# Mutating a nanobody against an Oceanospirillaceae thioesterase

The target is a thioesterase from an Oceanospirillaceae bacterium.

Target sequence: MISLEQLKKDYVDVIPVVVKWGEMDAFQHVNNTVYIRYIEDGRLGIFERLGMAEDLRATNKGPIFASITCDYLAPVTYPDTVWVASNIQQTSDKKITLEQVIYSEKLGKLAAKATSLCIYYDYQALRSCEITKNISQALDELNS

Starting nanobody, numbered sequentially along the chain: EVQLVESGGGLVQAGGSLRLSCVASGITFGSYSMAWYRQPPGNERDWVATIYAENTAYADSVKGRFTVSRDNAKNTLYLQMNSLEPEDTATYYCWDERRRIWGQGTLVTVSS

Predicted complex (target, then binder):
């Protein structure tokens, strides 16, 4: 059983997301597609922490989301706050991999686990590219 | 040089209120995660509250009593502390998650 305190120790980035009443479906649980949006919130949050938006504006290079695998472990219900915890690594010259979990405050346990792949992309040349030096350095610093 | 400077601490009787401020210099706040931590005398630094965009979250010990907010135009993070208890006595620190910068801290003492 993992606690929020332990979650903050095990993951390099942990953000809160408030569950909204309208995110529940007819079965009175948060819809599975919304879990993917919570995962996206965590991904975009850690990208902002790394300065990717600024680097994209300077270089025209940034990540494109390629794939996700998500294991749904427990139903989330309103009201709740979930915590999206992320670890992130450069896994090739072009690839970033995220390992992410959703922790439910109300349930006191993990509600989902996901792995995501992003590929670096040159928006001017319209093809994949190497991760920029600034972002590779920011990733190294985050994980050091 | 980038700095976070907390203010608003002091001595207050139990049941009272204080508002802490944390002003950033040398940087402009974005929407990224900011937090308050506190270190009771002789203890480790404990998480108090986090703000990330419009989302807020609180440690169980302060829920319903403390409110975190920010004003990006003033580069200022706030912690409104109501219904203070002696156990809230600590040095309070703001934390910029993106830049991994701590403020200098501001002491809050709650007397019974």
């Amino acid at each position: 059983m993992i606690s929020l305190e332990q979650l903050k120790k095990d993951y390099v980035d942990v953000i809160p997301v408030v569950v909204k009443w309208g995110e529940m479906d007819a079965f009175q649980h948060v819809n599975n597609t919304v879990y993917i949006r919570y995962i996206e919130d965590g991904r975009l949050g850690i990208f902002e922490r790394l300065g990717m938006a600024e680097d994209l504006r300077a270089t025209n290079k940034g990540p494109i989301f390629a794939s996700i695998t998500c294991d749904y472990l427990a139903p989330v219900t309103y009201p709740d706050t979930v915590w999206v915890a992320s670890n992130i690594q450069q896994t090739s010259d072009k690839k970033i991999t995220l390992e992410q979990v959703i922790y439910s405050e109300k349930l006191g346990k993990l509600a989902a686990k996901a792995t995501s792949l992003c590929i670096y992309y040159d928006y001017q040349a319209l093809r994949s590219c190497e991760i920029t030096k600034n972002i590779s350095q920011a990733l190294d610093e985050l994980n050091s | 040089e980038v700095q976070l400077v907390e203010s608003g601490g002091g001595l207050v009787q139990a049941g009272g209120s204080l508002r802490l401020s944390c002003v950033a210099s040398g940087i402009t706040f974005g929407s990224y995660s900011m937090a308050w931590y506190r270190q009771p005398p002789g203890n480790e630094r404990d998480w108090v509250a986090t703000i990330y965009a419009e989302n807020t979250a609180y440690a169980d010990s302060v829920k319903g009593r403390f409110t975190v907010s920010r004003d990006n135009a003033k580069n200022t993070l706030y912690l409104q502390m109501n219904s203070l208890e002696p156990e809230d006595t600590a040095t309070y620190y703001c934390w910029d998650e993106r830049r991994r910068i701590w403020g200098q801290g501001t002491l809050v003492t709650v007397s019974s």

Every structure and outcome here is a computer prediction, with no laboratory measurement behind it.

## T50→W

What happens when the nanobody's CDR2 gains a tryptophan through T50→W? The design is predicted to bind far worse. T50 rests against the target's P16, whereas the mutant has no reliably modelled placement, so contacts cannot explain the loss. The starting nanobody remains the template, the best design so far and the base for the next.

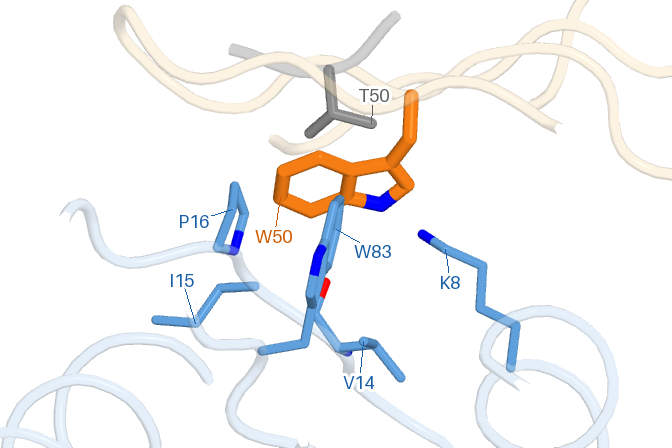
T50→W near target K8, V14, P16 and W83, with the old side chain gray, the new one orange and target residues blue. The close-ups each come from a single predicted structure, whose polar contacts are dashed; the text follows the consensus of the predictions, so the two can differ.

## S31→A, Y52→K and R100→N

How does a design with S31→A, Y52→K and R100→N, one in each CDR, fare? It comes out far behind in the prediction. In the template, S31 grazes target E48, Y52 lies against target I15 and P16, and R100 touches target L142 and hydrogen-bonds to its backbone. The mutant's position is uncertain and no mutation can be singled out, so all three are dropped.

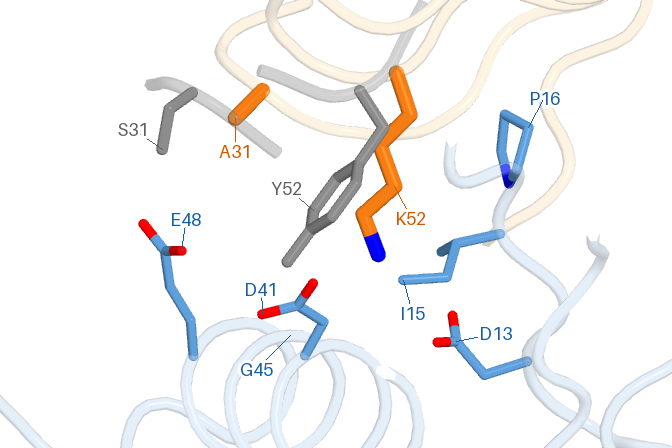
Y52→K and S31→A, with target I15, P16, D41 and E48.

## A53→K, E97→Q and R98→Y

What follows from A53→K in CDR2 with E97→Q and R98→Y in CDR3? Together they are predicted to strengthen binding, and this design becomes the template.

The nanobody's E97 forms a salt bridge with target R49 but sits near the similarly negative D13. Neutral Q97 gives up the bridge, keeps a backbone hydrogen bond to R49, and hydrogen-bonds to target D13 and the backbone of V14. Y98 loses arginine's salt bridge to target E54, still leans on R49 and adds a backbone hydrogen bond to it. Position 53 makes no lasting contact either way. Elsewhere, the nanobody's T50 gains target W83, while its Y32 loses target D13, G45 and R49. Relief of charge repulsion may help, but no mutation earns the credit alone.

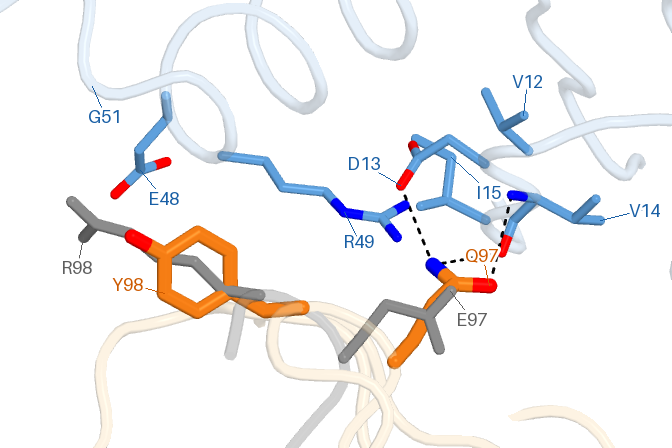
E97→Q and R98→Y, with target D13, V14 and R49.

## Y52→G

What does Y52→G do in CDR2? This mutation is predicted to be strongly deleterious and is discarded. The tyrosine covers I15 and P16 on a target strand, and without it no dependable binding arrangement emerges. Glycine has no side chain and loosens the backbone, so lost nonpolar packing and a floppier loop are both plausible causes.

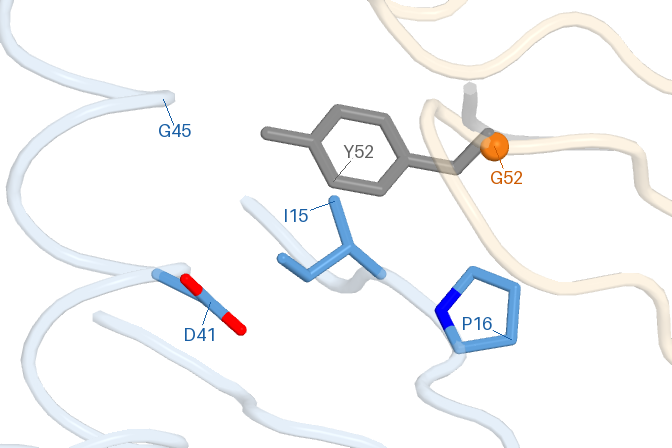
Y52→G laid onto the template's pose, with target I15 and P16.

## S33→V

How does S33→V in CDR1 compare with the template? It comes out ahead in the prediction and is carried forward. Serine and valine both only brush target V14 and I15, so the contacts offer little explanation. A small nonpolar side chain may simply suit those greasy neighbours better than a hydroxyl does.

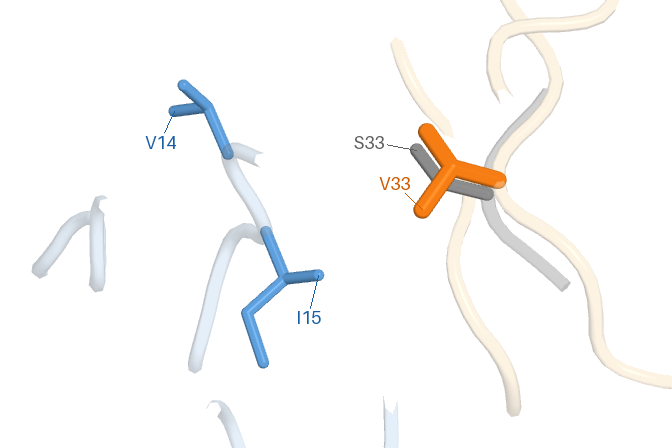
S33→V, with target V14 and I15.

## T50→S

What is the effect of T50→S in CDR2? It is predicted to weaken binding, so threonine stays. T50 sits against target P16 and W83, while serine, one methyl group smaller, only skims them and K8. Thinner packing is a likely cause, though other contacts shift too. The nanobody's Y32 moves from target E48 to D13 and G45, and hydrogen bonds from its S31 to target E48 and its Y98 backbone to target R49 disappear.

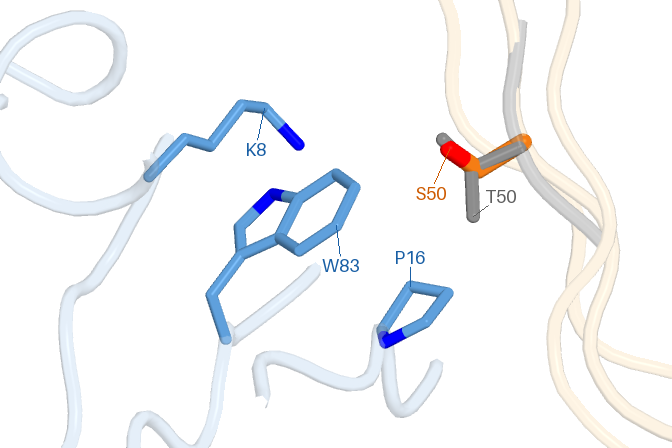
T50→S, with target K8, P16 and W83.

## N55→S

Where does N55→S in CDR2 leave the design? Behind in the prediction, so the template is unchanged. N55 runs along target P16, V17 and V18 and hydrogen-bonds to the V18 backbone. Serine retains only P16, and the nanobody's S31 also loses its bond to target E48. Serine is probably too short to reach the strand's backbone as the amide does.

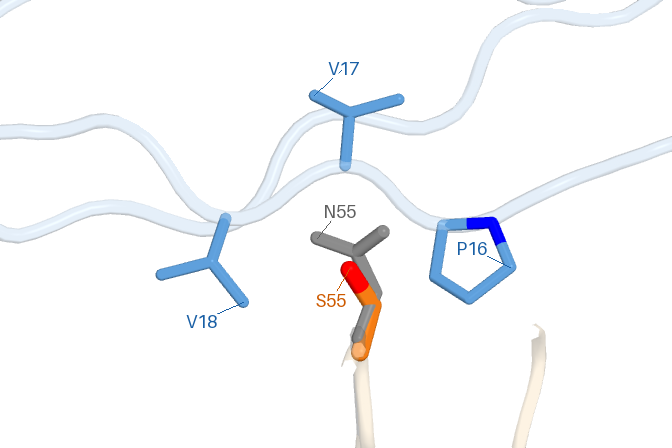
N55→S, with target P16, V17 and V18.

## T50→W on the current template

What does T50→W do on the current template? Here it is predicted to be beneficial, and it is kept. Threonine reaches target P16 and W83, while tryptophan's broad ring also covers K8 and V14, plausibly burying more nonpolar surface. The nanobody's Q97 also settles against target D13.

The same mutation is predicted to bind far worse in the starting nanobody, which differs at positions 33, 53, 97 and 98. Its effect therefore depends on the surrounding sequence, although which difference matters is unresolved.

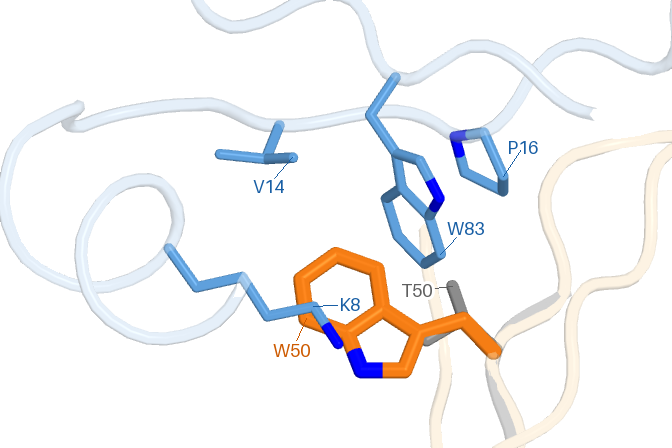
T50→W, with target K8, V14, P16 and W83.

## Y52→D, N55→Y and R100→K

How do Y52→D and N55→Y in CDR2 work with R100→K in CDR3? The combination is predicted to bind much worse and is set aside. It replaces the ring over target I15 and P16, the amide bonded to the target's V18 backbone, and the arginine at target L142. No trustworthy complex is modelled. A charge beside nonpolar residues could be costly, but the three effects cannot be separated.

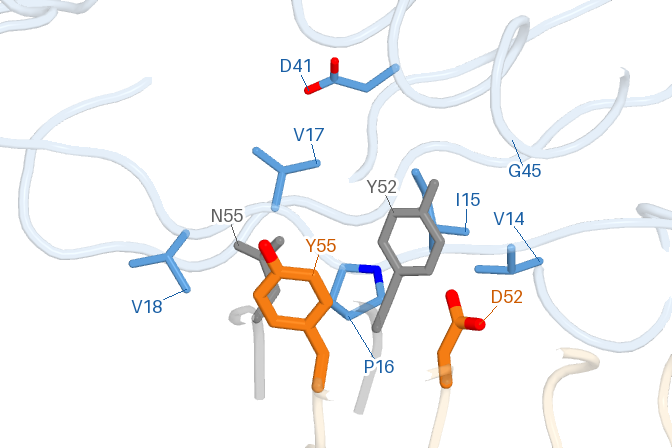
N55→Y and Y52→D, with target I15, P16, V17 and V18.

## W50→I, A57→L and R100→M

What about W50→I and A57→L in CDR2, together with R100→M in CDR3? This design falls far behind in the prediction, and the template stands. Isoleucine shrinks the side chain spanning target K8, V14, P16 and W83, and leucine enlarges the one against W83. Methionine removes a positive charge near target R49, but cannot donate arginine's side-chain hydrogen bonds near target L142. With no convincing placement for the mutant, the cause stays open.

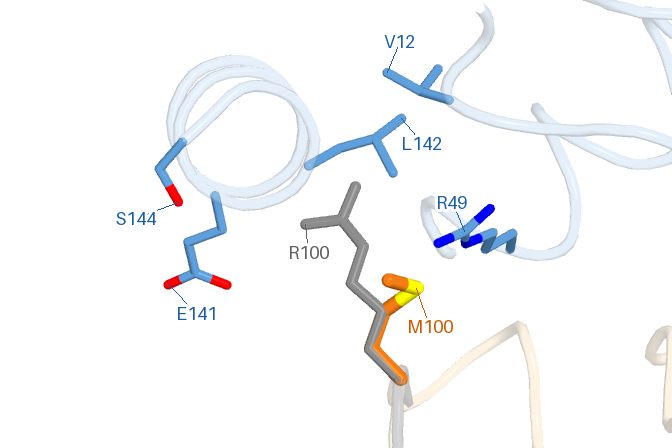
R100→M laid onto the template's pose, with target R49, E141 and L142.

## V33→F

How does CDR1 respond to V33→F? The mutation is predicted to weaken binding sharply, so valine remains. V33 now nestles against target I15, whereas the phenylalanine design finds no reliable fit. Given valine's advantage over serine, this position seems to welcome nonpolar character but lack room for a ring.

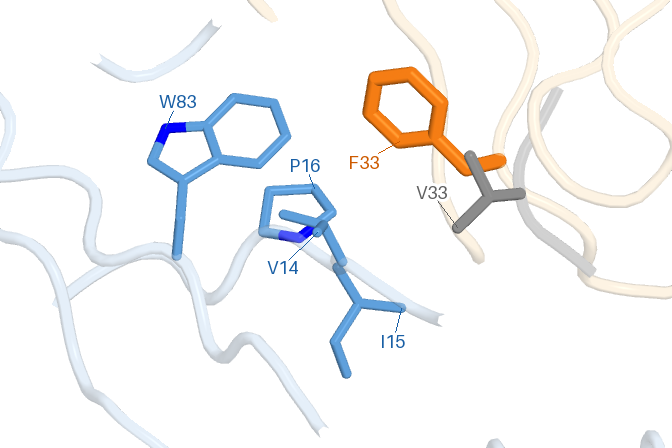
V33→F, with target V14, I15 and P16.

## W50→T, Q97→S and Y98→R

What results from W50→T in CDR2 with Q97→S and Y98→R in CDR3? They are predicted to be strongly deleterious, and none is kept. T50 holds only target P16, giving up K8, V14 and W83. S97 keeps the backbone hydrogen bond to target R49 but loses those to D13 and V14. R98 regains the salt bridge with target E54 while leaving R49. That bridge apparently cannot offset the combined losses, though each mutation's share is unknown.

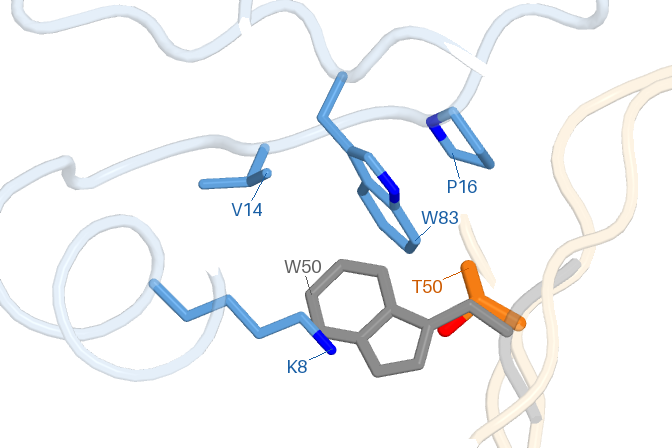
W50→T, with target K8, V14, P16 and W83.

## A57→T

What difference does A57→T make in CDR2? The design is predicted to bind far worse, and alanine is retained. Its methyl group sits against target W83, while the threonine mutant cannot be placed with confidence. The spot may be too tight for a branched, partly polar side chain.

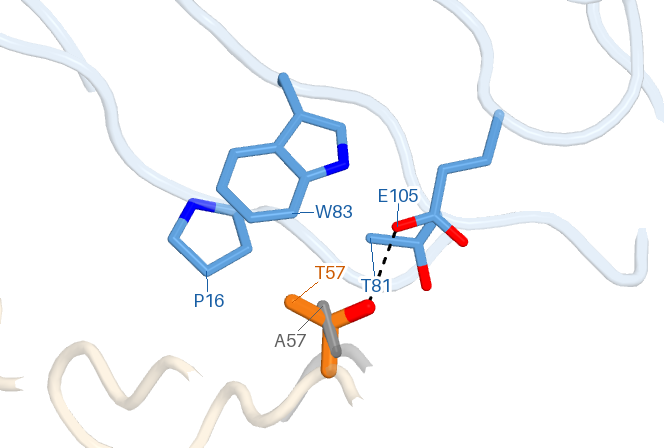
A57→T, with target P16, T81 and W83.

## T56→Y

How does T56→Y in CDR2 turn out? It is predicted to be roughly neutral, and the template keeps threonine. T56 only grazes target V18 and T81, whereas tyrosine lies against V18. However, the nanobody's N55 loses its packing on V18 and its Y32 leaves target E48, so gains and losses may cancel.

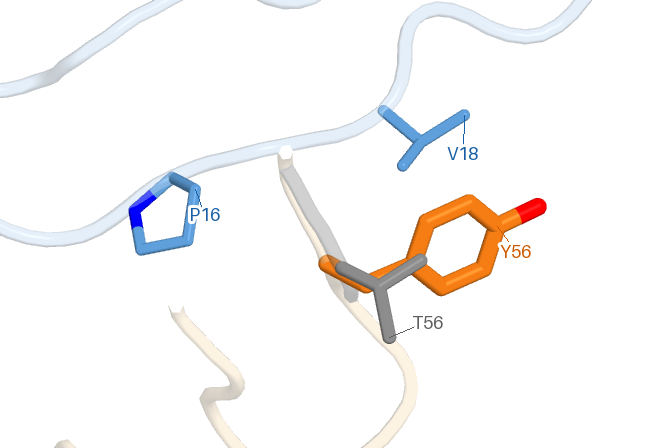
T56→Y, with target P16 and V18.

## Q97→F

What comes of Q97→F in CDR3? It comes out far behind in the prediction and is not adopted. Glutamine hydrogen-bonds to target D13 and the V14 backbone, which a phenyl ring cannot do. The mutant's placement is uncertain, but losing those bonds and adding bulk at a polar site are reasonable suspects.

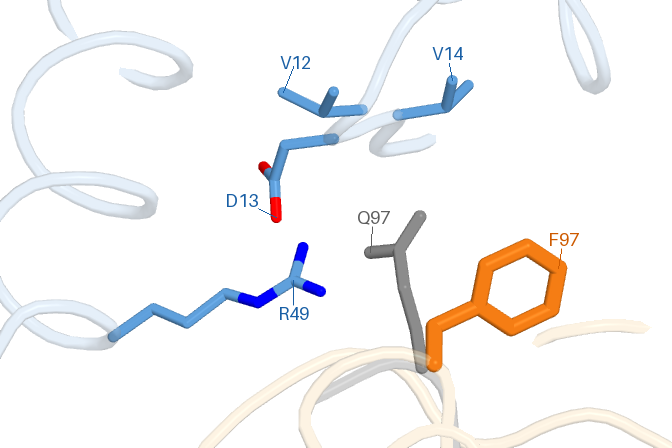
Q97→F laid onto the template's pose, with target D13, V14 and R49.

## What this target wants from a binder

The best design carries S33→V, T50→W, A53→K, E97→Q and R98→Y. It has a confidently modelled interface and is predicted to bind far better than the starting nanobody.

Final sequence: EVQLVESGGGLVQAGGSLRLSCVASGITFGSYVMAWYRQPPGNERDWVAWIYKENTAYADSVKGRFTVSRDNAKNTLYLQMNSLEPEDTATYYCWDQYRRIWGQGTLVTVSS

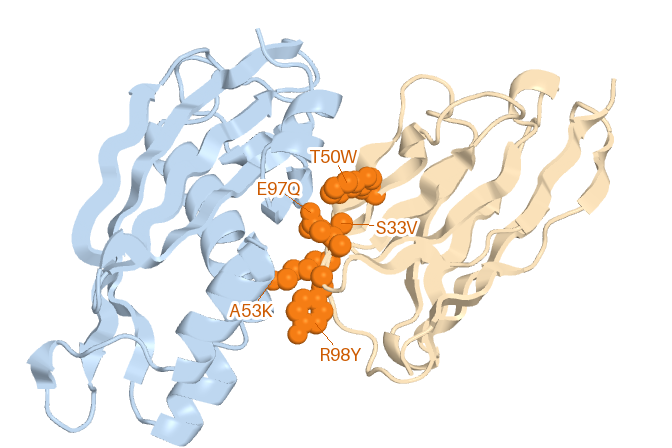
The final complex, with the target pale blue, the nanobody pale orange and side chains that differ from the start as orange spheres.

The predictions favor covering the target's V14–V18 strand and nearby W83 with side chains of closely matched size. On the nanobody, that means a small nonpolar valine at 33, an aromatic tyrosine at 52, an asparagine at 55 to reach the target's backbone, and a tiny alanine at 57. Tryptophan at 50 is favored with the other retained mutations, but not alone. In the framework, the nanobody's W47 meets target K8 and W83, and its K63 pairs with target E105, though neither is tested by mutation.

In CDR3, the predictions favor a neutral hydrogen-bonding glutamine at 97, facing target D13 and V14, alongside Y98 against target R49. The nanobody's R100 holds target L142, but it is only ever changed with other residues, so its own value is uncertain.

The predictions argue against removing the ring at nanobody position 52, shortening 50 or 55, enlarging 57, and putting phenylalanine at 33 or 97. Extra bulk at 56 brings no predicted gain.